The binder, a nanobody, covered a patch of strands and loops on UPF0401 protein ECP_3010 from Escherichia coli, where arginines and acidic side chains lay beside exposed aromatic rings. All structures and outcomes here are computed predictions, untested by experiment.

Target sequence: MPGCTSRLLPEGPFSRNQALAVTTAYLNVLIEDDQGTHFRLVIRNAEGQLRWRCWNFEPDAGKQLNPYLASEGILRQ

Starting nanobody: EVQLVESGGGLVQAGGSLRLSCAASGFSVRYSDMGWYRQAPGKQRVVVASITSGGRTAYPDSVKGRFTISRDNAKNTVYLQMNSLKPEDTAVYYCAKDEDRIGGPILHWGQGTQVTVSS

The two are predicted to dock like this:
């Protein structure tokens, strides 16, 4: 459905701008281990426990993260 | 106490190969996220390979196809095989244990091993 792609990552590697769109949309998604070009995008639950993370350059980075965004992401209202 | 000791660095001609080793103690590499990082003079330390506890590996484009991270759980050791080396690969290489804590990650580093690639 078209609406889901506005809050999800591309299935492969993603850019900083794409990551920032996600961290802006979701309260519990963070950029960590930030080296500039390379960084991790991380989802933590309400208790701060790691649910999933990956480097932005992983071949299926968005495919790995998107199910967690859909199921555990806390949208900004 | 987490300890990481890197070895295997040295001087090598462009196009050559090196295998770096990271002997770990105080924890099991089998259950840990591990990585190799490098720092060239005047630059920040950057990731060149990662391996999750589940065995998933990842490499930035600058080294993909040339570098391979692996581990030997029986020896509690992580390796970086570096092939087709280029002068721009010259750096101090660090092994890291990636410990996640509430409030963010904590990286445990070794002392590093120098790799110098001559043209």
């Amino acid at each position: 459905m078209p609406g889901c792609t506005s809050r999800l990552l591309p299935e492969g590697p993603f850019s900083r701008n794409q990551a920032l769109a996600v961290t802006t949309a979701y309260l519990n998604v963070l950029i960590e281990d930030d080296q500039g070009t390379h960084f991790r995008l991380v989802i933590r639950n309400a208790e701060g426990q790691l649910r999933w993370r990956c480097w932005n350059f992983e071949p299926d980075a968005g495919k790995q993260l998107n199910p967690y965004l859909a199921s555990e992401g806390i949208l900004r209202q | 106490e987490v300890q990481l000791v890197e070895s295997g660095g040295g001087l090598v001609q462009a196009g050559g190969s090196l295998r770096l080793s990271c002997a770990a103690s105080g924890f099991s590499v089998r259950y840990s996220d591990m990585g190799w990082y490098r720092q060239a003079p005047g630059k920040q330390r950057v990731v060149v390979a990662s391996i999750t506890s589940g065995g998933r590996t990842a490499y930035p484009d600058s080294v993909k196809g040339r570098f391979t991270i692996s581990r030997d759980n029986a020896k509690n050791t992580v390796y970086l095989q570096m092939n087709s080396l280029k002068p721009e690969d010259t750096a101090v290489y660090y092994c890291a244990k990636d410990e996640d804590r509430i409030g963010g990650p904590i990286l445990h580093w070794g002392q590093g091993t120098q790799v110098t690639v001559s043209s």

Numbering runs sequentially along each chain and follows no antibody scheme. Each design was built from and compared with the baseline, the best design up to that point.

The first design put glutamine in place of Arg56 in the binder's CDR2 loop and, in CDR3, tryptophan in place of Asp100 and aspartate in place of Gly104. It ranked far lower. Arg56 had rested against target Gln64, and Asp100 had paired with target Arg44. The altered binder could not be placed reliably, leaving the cause unclear.

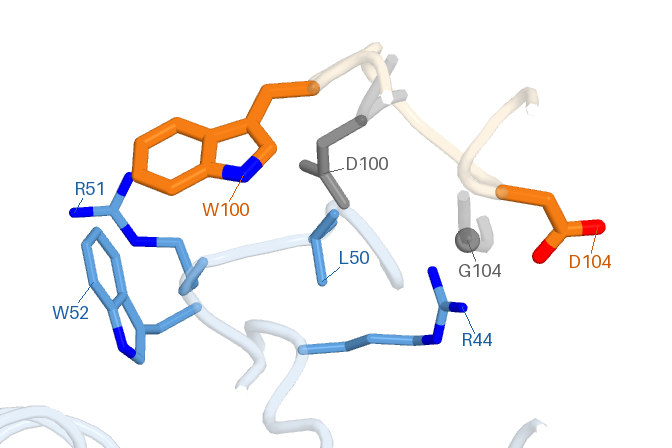
Tryptophan in place of Asp100 and aspartate in place of Gly104 near target Arg44 and Leu50, with the old binder overlaid on the new pose (old side chains gray, new orange, target blue). In every panel, a dashed line is a polar contact in that particular model; only those that persist from model to model count as bonds in the text.

Alone, tryptophan in place of Asp100 was predicted to be deleterious. The ring lay against target Leu50, Arg51 and Trp52 but could not replace the salt bridge to target Arg44. Binder Asp33 also lost its bridge to target Arg53.

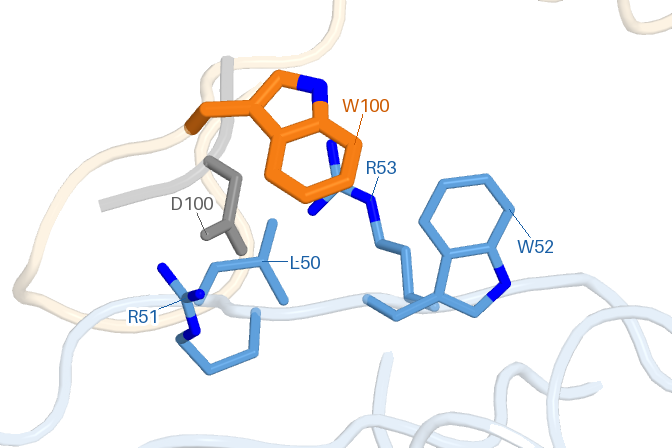
Tryptophan in place of Asp100 beside target Leu50, Arg51 and Trp52, with the old binder overlaid.

Phenylalanine in place of Asp100 was likewise inferior by the score. It contacted target Leu50 and Arg53, and the same salt bridges disappeared. Aromatic packing apparently did not repay the lost charge pairing, and the starting baseline stood.

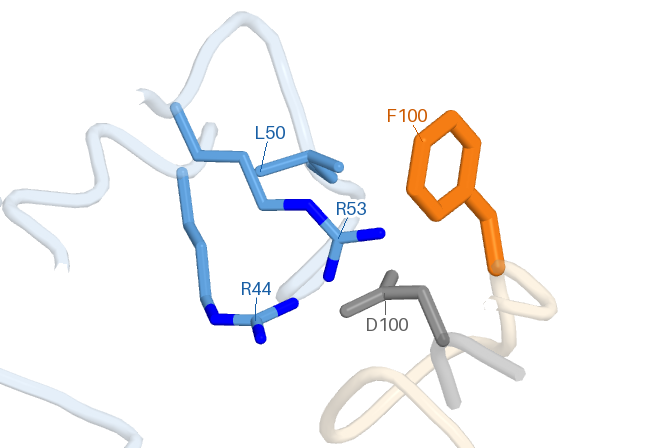
Phenylalanine in place of Asp100, with target Arg44, Leu50 and Arg53.

Lysine in place of Leu107, in CDR3, ranked higher and became the baseline. Leucine had only grazed target Asp33. Lysine brought a positive charge toward that acid, though also close to target Arg40. Meanwhile, binder Glu99 took over from Asp100 in pairing with target Arg44, so the benefit may have involved rearrangement of the loop.

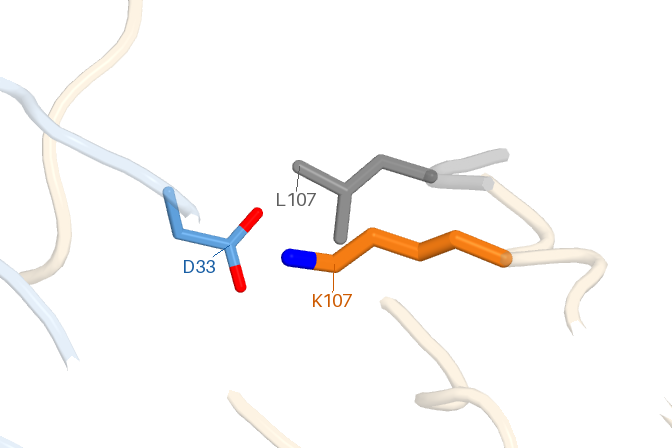
Lysine in place of Leu107, with target Asp33.

Serine in place of Tyr59, in CDR2, was computed to be favorable and was kept. Both residues merely brushed target Phe57, so local contacts did not explain the gain. Farther away, binder Asp100 regained target Arg44 and Leu50, while binder Glu99 let go of target Arg44 and Arg53.

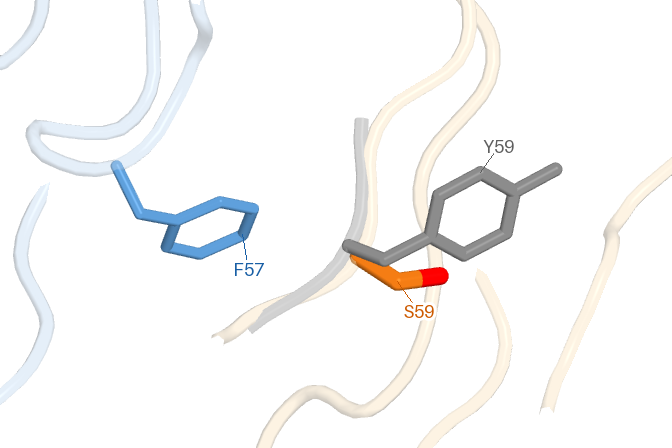
Serine in place of Tyr59, with target Phe57.

Leucine in place of Ile102, in CDR3, was predicted to be neutral and was not retained. Isoleucine had scarcely reached target Glu47, whereas leucine contacted target Arg51 and made a backbone hydrogen bond with target Leu50. Binder Asp100 again lost its partners, perhaps offsetting those gains.

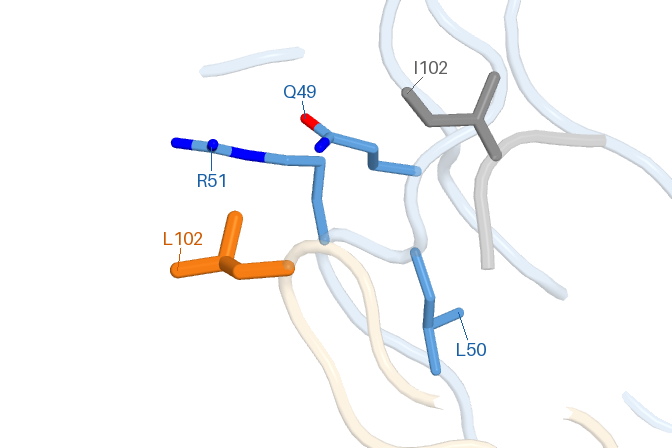
Leucine in place of Ile102 near target Gln49, Leu50 and Arg51, with the old binder overlaid.

The next design combined lysine in place of Arg56, valine in place of Ala58 and serine in place of Pro105. It was superior by the score and became the baseline. Arg56 had paired with target Glu58 and leaned on target Gln64; lysine bridged both Glu58 and Asp60 of the target's acidic loop. Valine kept alanine's packing against target Phe57 and Glu58. In CDR3, where proline had made only glancing contact, serine hydrogen-bonded to target Arg44 and Arg53, a suitable role for a small hydroxyl side chain. Because the substitutions came together, none could be credited alone.

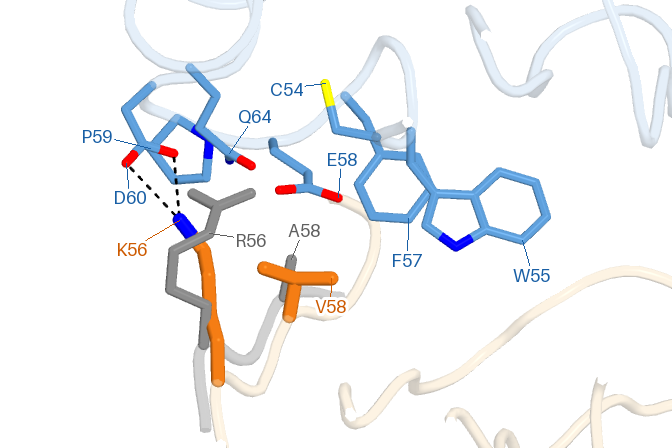
Lysine in place of Arg56 and valine in place of Ala58, with target Phe57, Glu58 and Asp60.

Arginine in place of Lys56, alanine in place of Val58 and tyrosine in place of Ser105 together ranked about level, leaving the baseline unchanged. Arginine kept target Glu58 but exchanged target Asp60 for Trp52 and Gln64, and alanine packed where valine had. Tyrosine traded serine's hydrogen bonds for packing against target Glu32 and Asp33. Binder Asp98 lost its bridge to target Arg53, yet the exchanges seemed to balance.

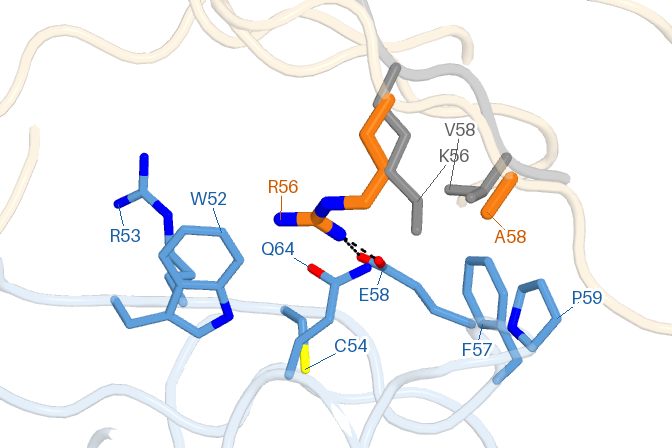
Arginine in place of Lys56 and alanine in place of Val58, with target Trp52, Phe57, Glu58 and Gln64.

Leucine in place of Ile102, tried on this newer baseline, was again computed to be neutral and was set aside. It kept isoleucine's contact with target Gln49 but not with Gly48. The exact branching of this side chain appeared to matter little.

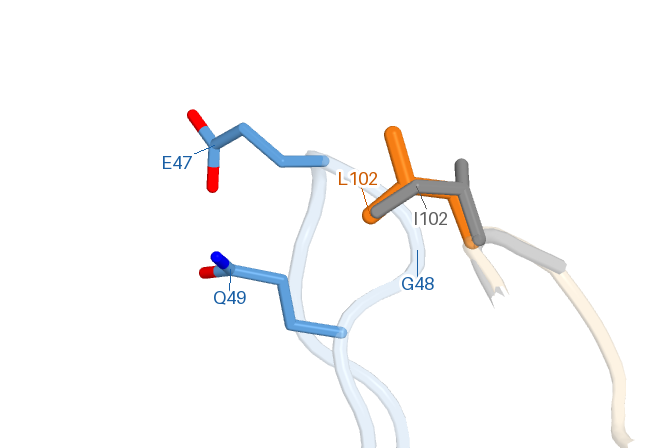
Leucine in place of Ile102, with target Glu47, Gly48 and Gln49.

Glutamine in place of Lys56 ranked slightly lower. The uncharged amide gave up the salt bridges to target Glu58 and Asp60 and only skimmed target Gln64. This suggested a modest contribution from positive charge here, and lysine stayed.

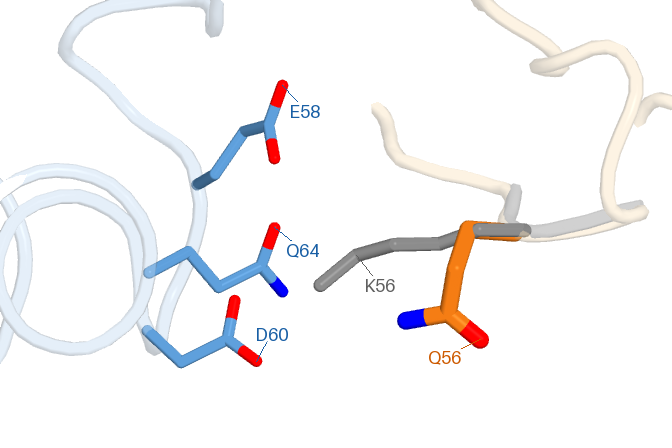
Glutamine in place of Lys56, with target Glu58, Asp60 and Gln64.

Tryptophan in place of Asp98, in CDR3, was predicted to be strongly deleterious. Despite lying near target Asp33, the aspartate had bridged target Arg40 and Arg53. With tryptophan, no dependable binding arrangement emerged. A compact acid probably suited the space between those arginines far better than a bulky, uncharged ring.

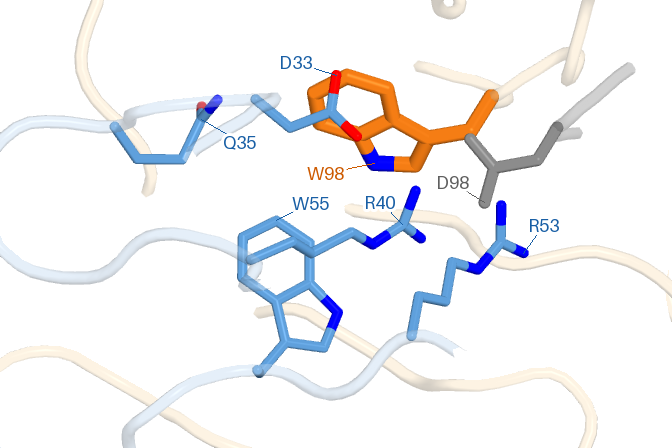
Tryptophan in place of Asp98, with target Asp33, Arg40 and Arg53.

Tyrosine in place of Ser59, glutamate in place of Asp100 and phenylalanine in place of Gly103 were jointly about equal to the baseline by the score and were not adopted. Position 59 remained marginal to the interface. The longer glutamate kept aspartate's contact with target Leu50 and added salt bridges to target Arg44 and Arg53. Phenylalanine preserved the backbone bond to target Gly48 and settled against it and Glu47. Losses elsewhere, including binder Arg101's backbone bond to target Arg44, may have cancelled these additions.

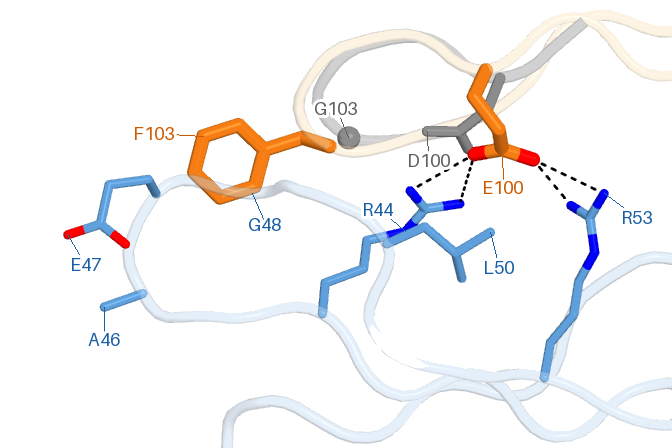
Glutamate in place of Asp100 and phenylalanine in place of Gly103, with target Arg44, Glu47, Gly48 and Arg53.

A design with leucine in place of Ser59, lysine in place of Asp100 and tryptophan in place of Gly104 ranked far lower. Leucine, like serine, hardly met target Phe57. Lysine still touched target Leu50, and its backbone bonded to target Arg44. Tryptophan found no stable partner where glycine had grazed that arginine, and binder Asp98 lost its bridge to target Arg53. Positive charge beside the arginines and bulk at position 104 were both plausible causes, but neither was isolated.

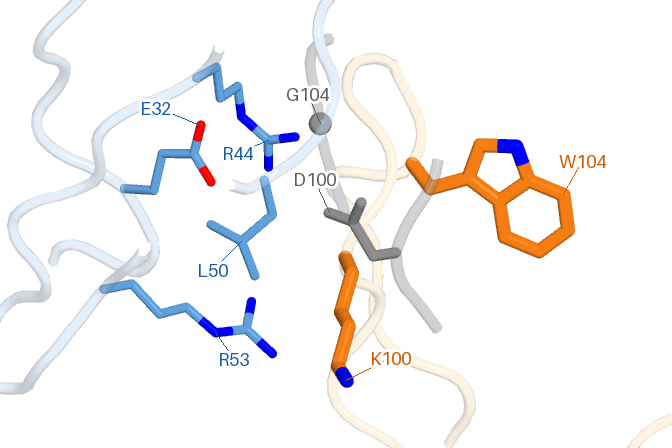
Lysine in place of Asp100 and tryptophan in place of Gly104, with target Glu32, Arg44, Leu50 and Arg53.

Arginine in place of Lys107 was computed to be highly unfavorable. By now lysine formed a salt bridge with target Asp33 beside target Arg40, and arginine did the same, so direct contacts did not explain the drop. The larger charged group may have disturbed CDR3, since binder Asp98 lost its bridge to target Arg53 and binder Arg101 its bond to target Arg44.

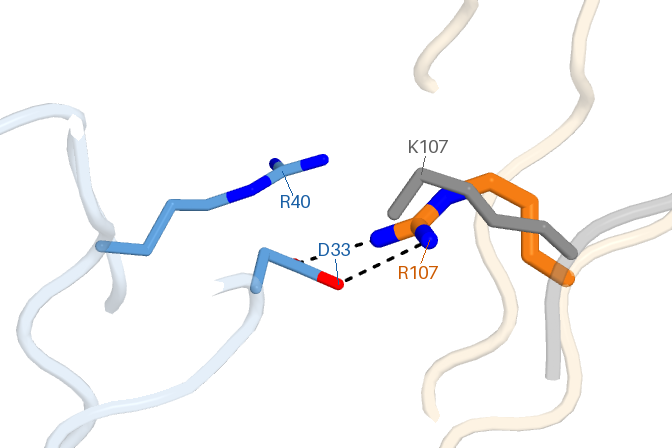
Arginine in place of Lys107, with target Asp33 and Arg40.

Tyrosine in place of Lys107 was also far inferior by the score, so lysine remained. Hydrogen bonds to target Asp33 and Arg40 replaced the salt bridge, while binder Tyr37 and Ser50 both lost hold of target Trp55. Taken with leucine and arginine, this suggested that the site preferred a side chain both slender and positive.

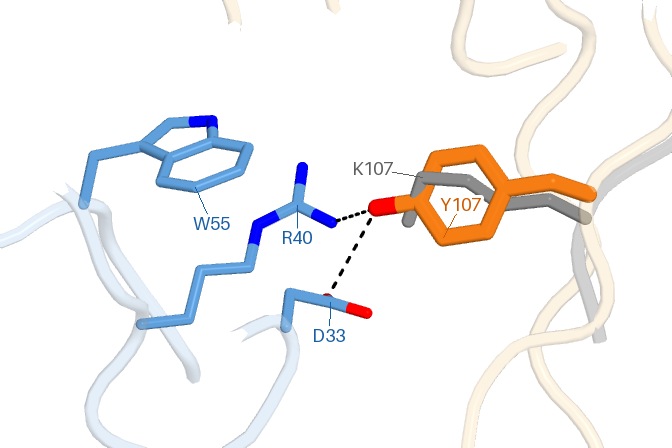
Tyrosine in place of Lys107, with target Asp33, Arg40 and Trp55.

Leucine in place of Ser59, on its own, was predicted to be neutral, and serine was kept. Neither residue did more than graze target Phe57. The earlier steep drop involving this leucine therefore probably came from the accompanying CDR3 substitutions.

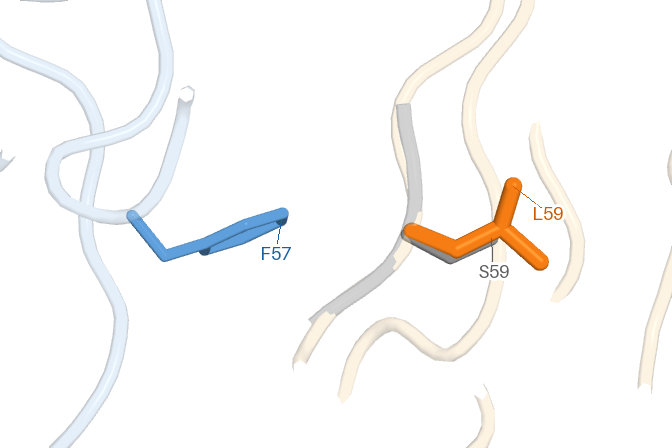
Leucine in place of Ser59, with target Phe57.

The best design overall carried Lys56, Val58, Ser59, Ser105 and Lys107. It ranked far higher than the start, and its interface was predicted with confidence.

Final sequence: EVQLVESGGGLVQAGGSLRLSCAASGFSVRYSDMGWYRQAPGKQRVVVASITSGGKTVSPDSVKGRFTISRDNAKNTVYLQMNSLKPEDTAVYYCAKDEDRIGGSIKHWGQGTQVTVSS

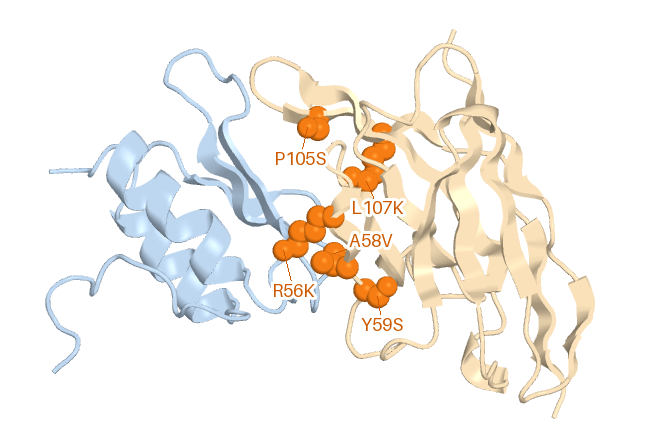
The final complex, with the target pale blue, the binder pale orange and side chains that differ from the start as orange spheres.

Against this target, the predictions favored a CDR3 matched to the local charges: a compact acid at position 98 for target Arg40 and Arg53, and specifically lysine at 107 for target Asp33. An acid suited position 100, and a positive residue at 56 helped modestly beside target Glu58 and Asp60. Binder Val58 and Ser105 belonged to a favorable combination but were replaceable as part of another. Serine or leucine served at 59, and isoleucine or leucine at 102.

The binder's framework supplied much of the packing, with Tyr37, Val46, Val47 and Pro60 covering target Gln35, His38, Trp55 and Phe57, although these positions were never varied. The predictions argued against tryptophan at 98, aromatic rings at 100, and arginine or tyrosine at 107. Less certainly, because these substitutions appeared only in combinations, they also disfavored lysine at 100 and replacing Gly104.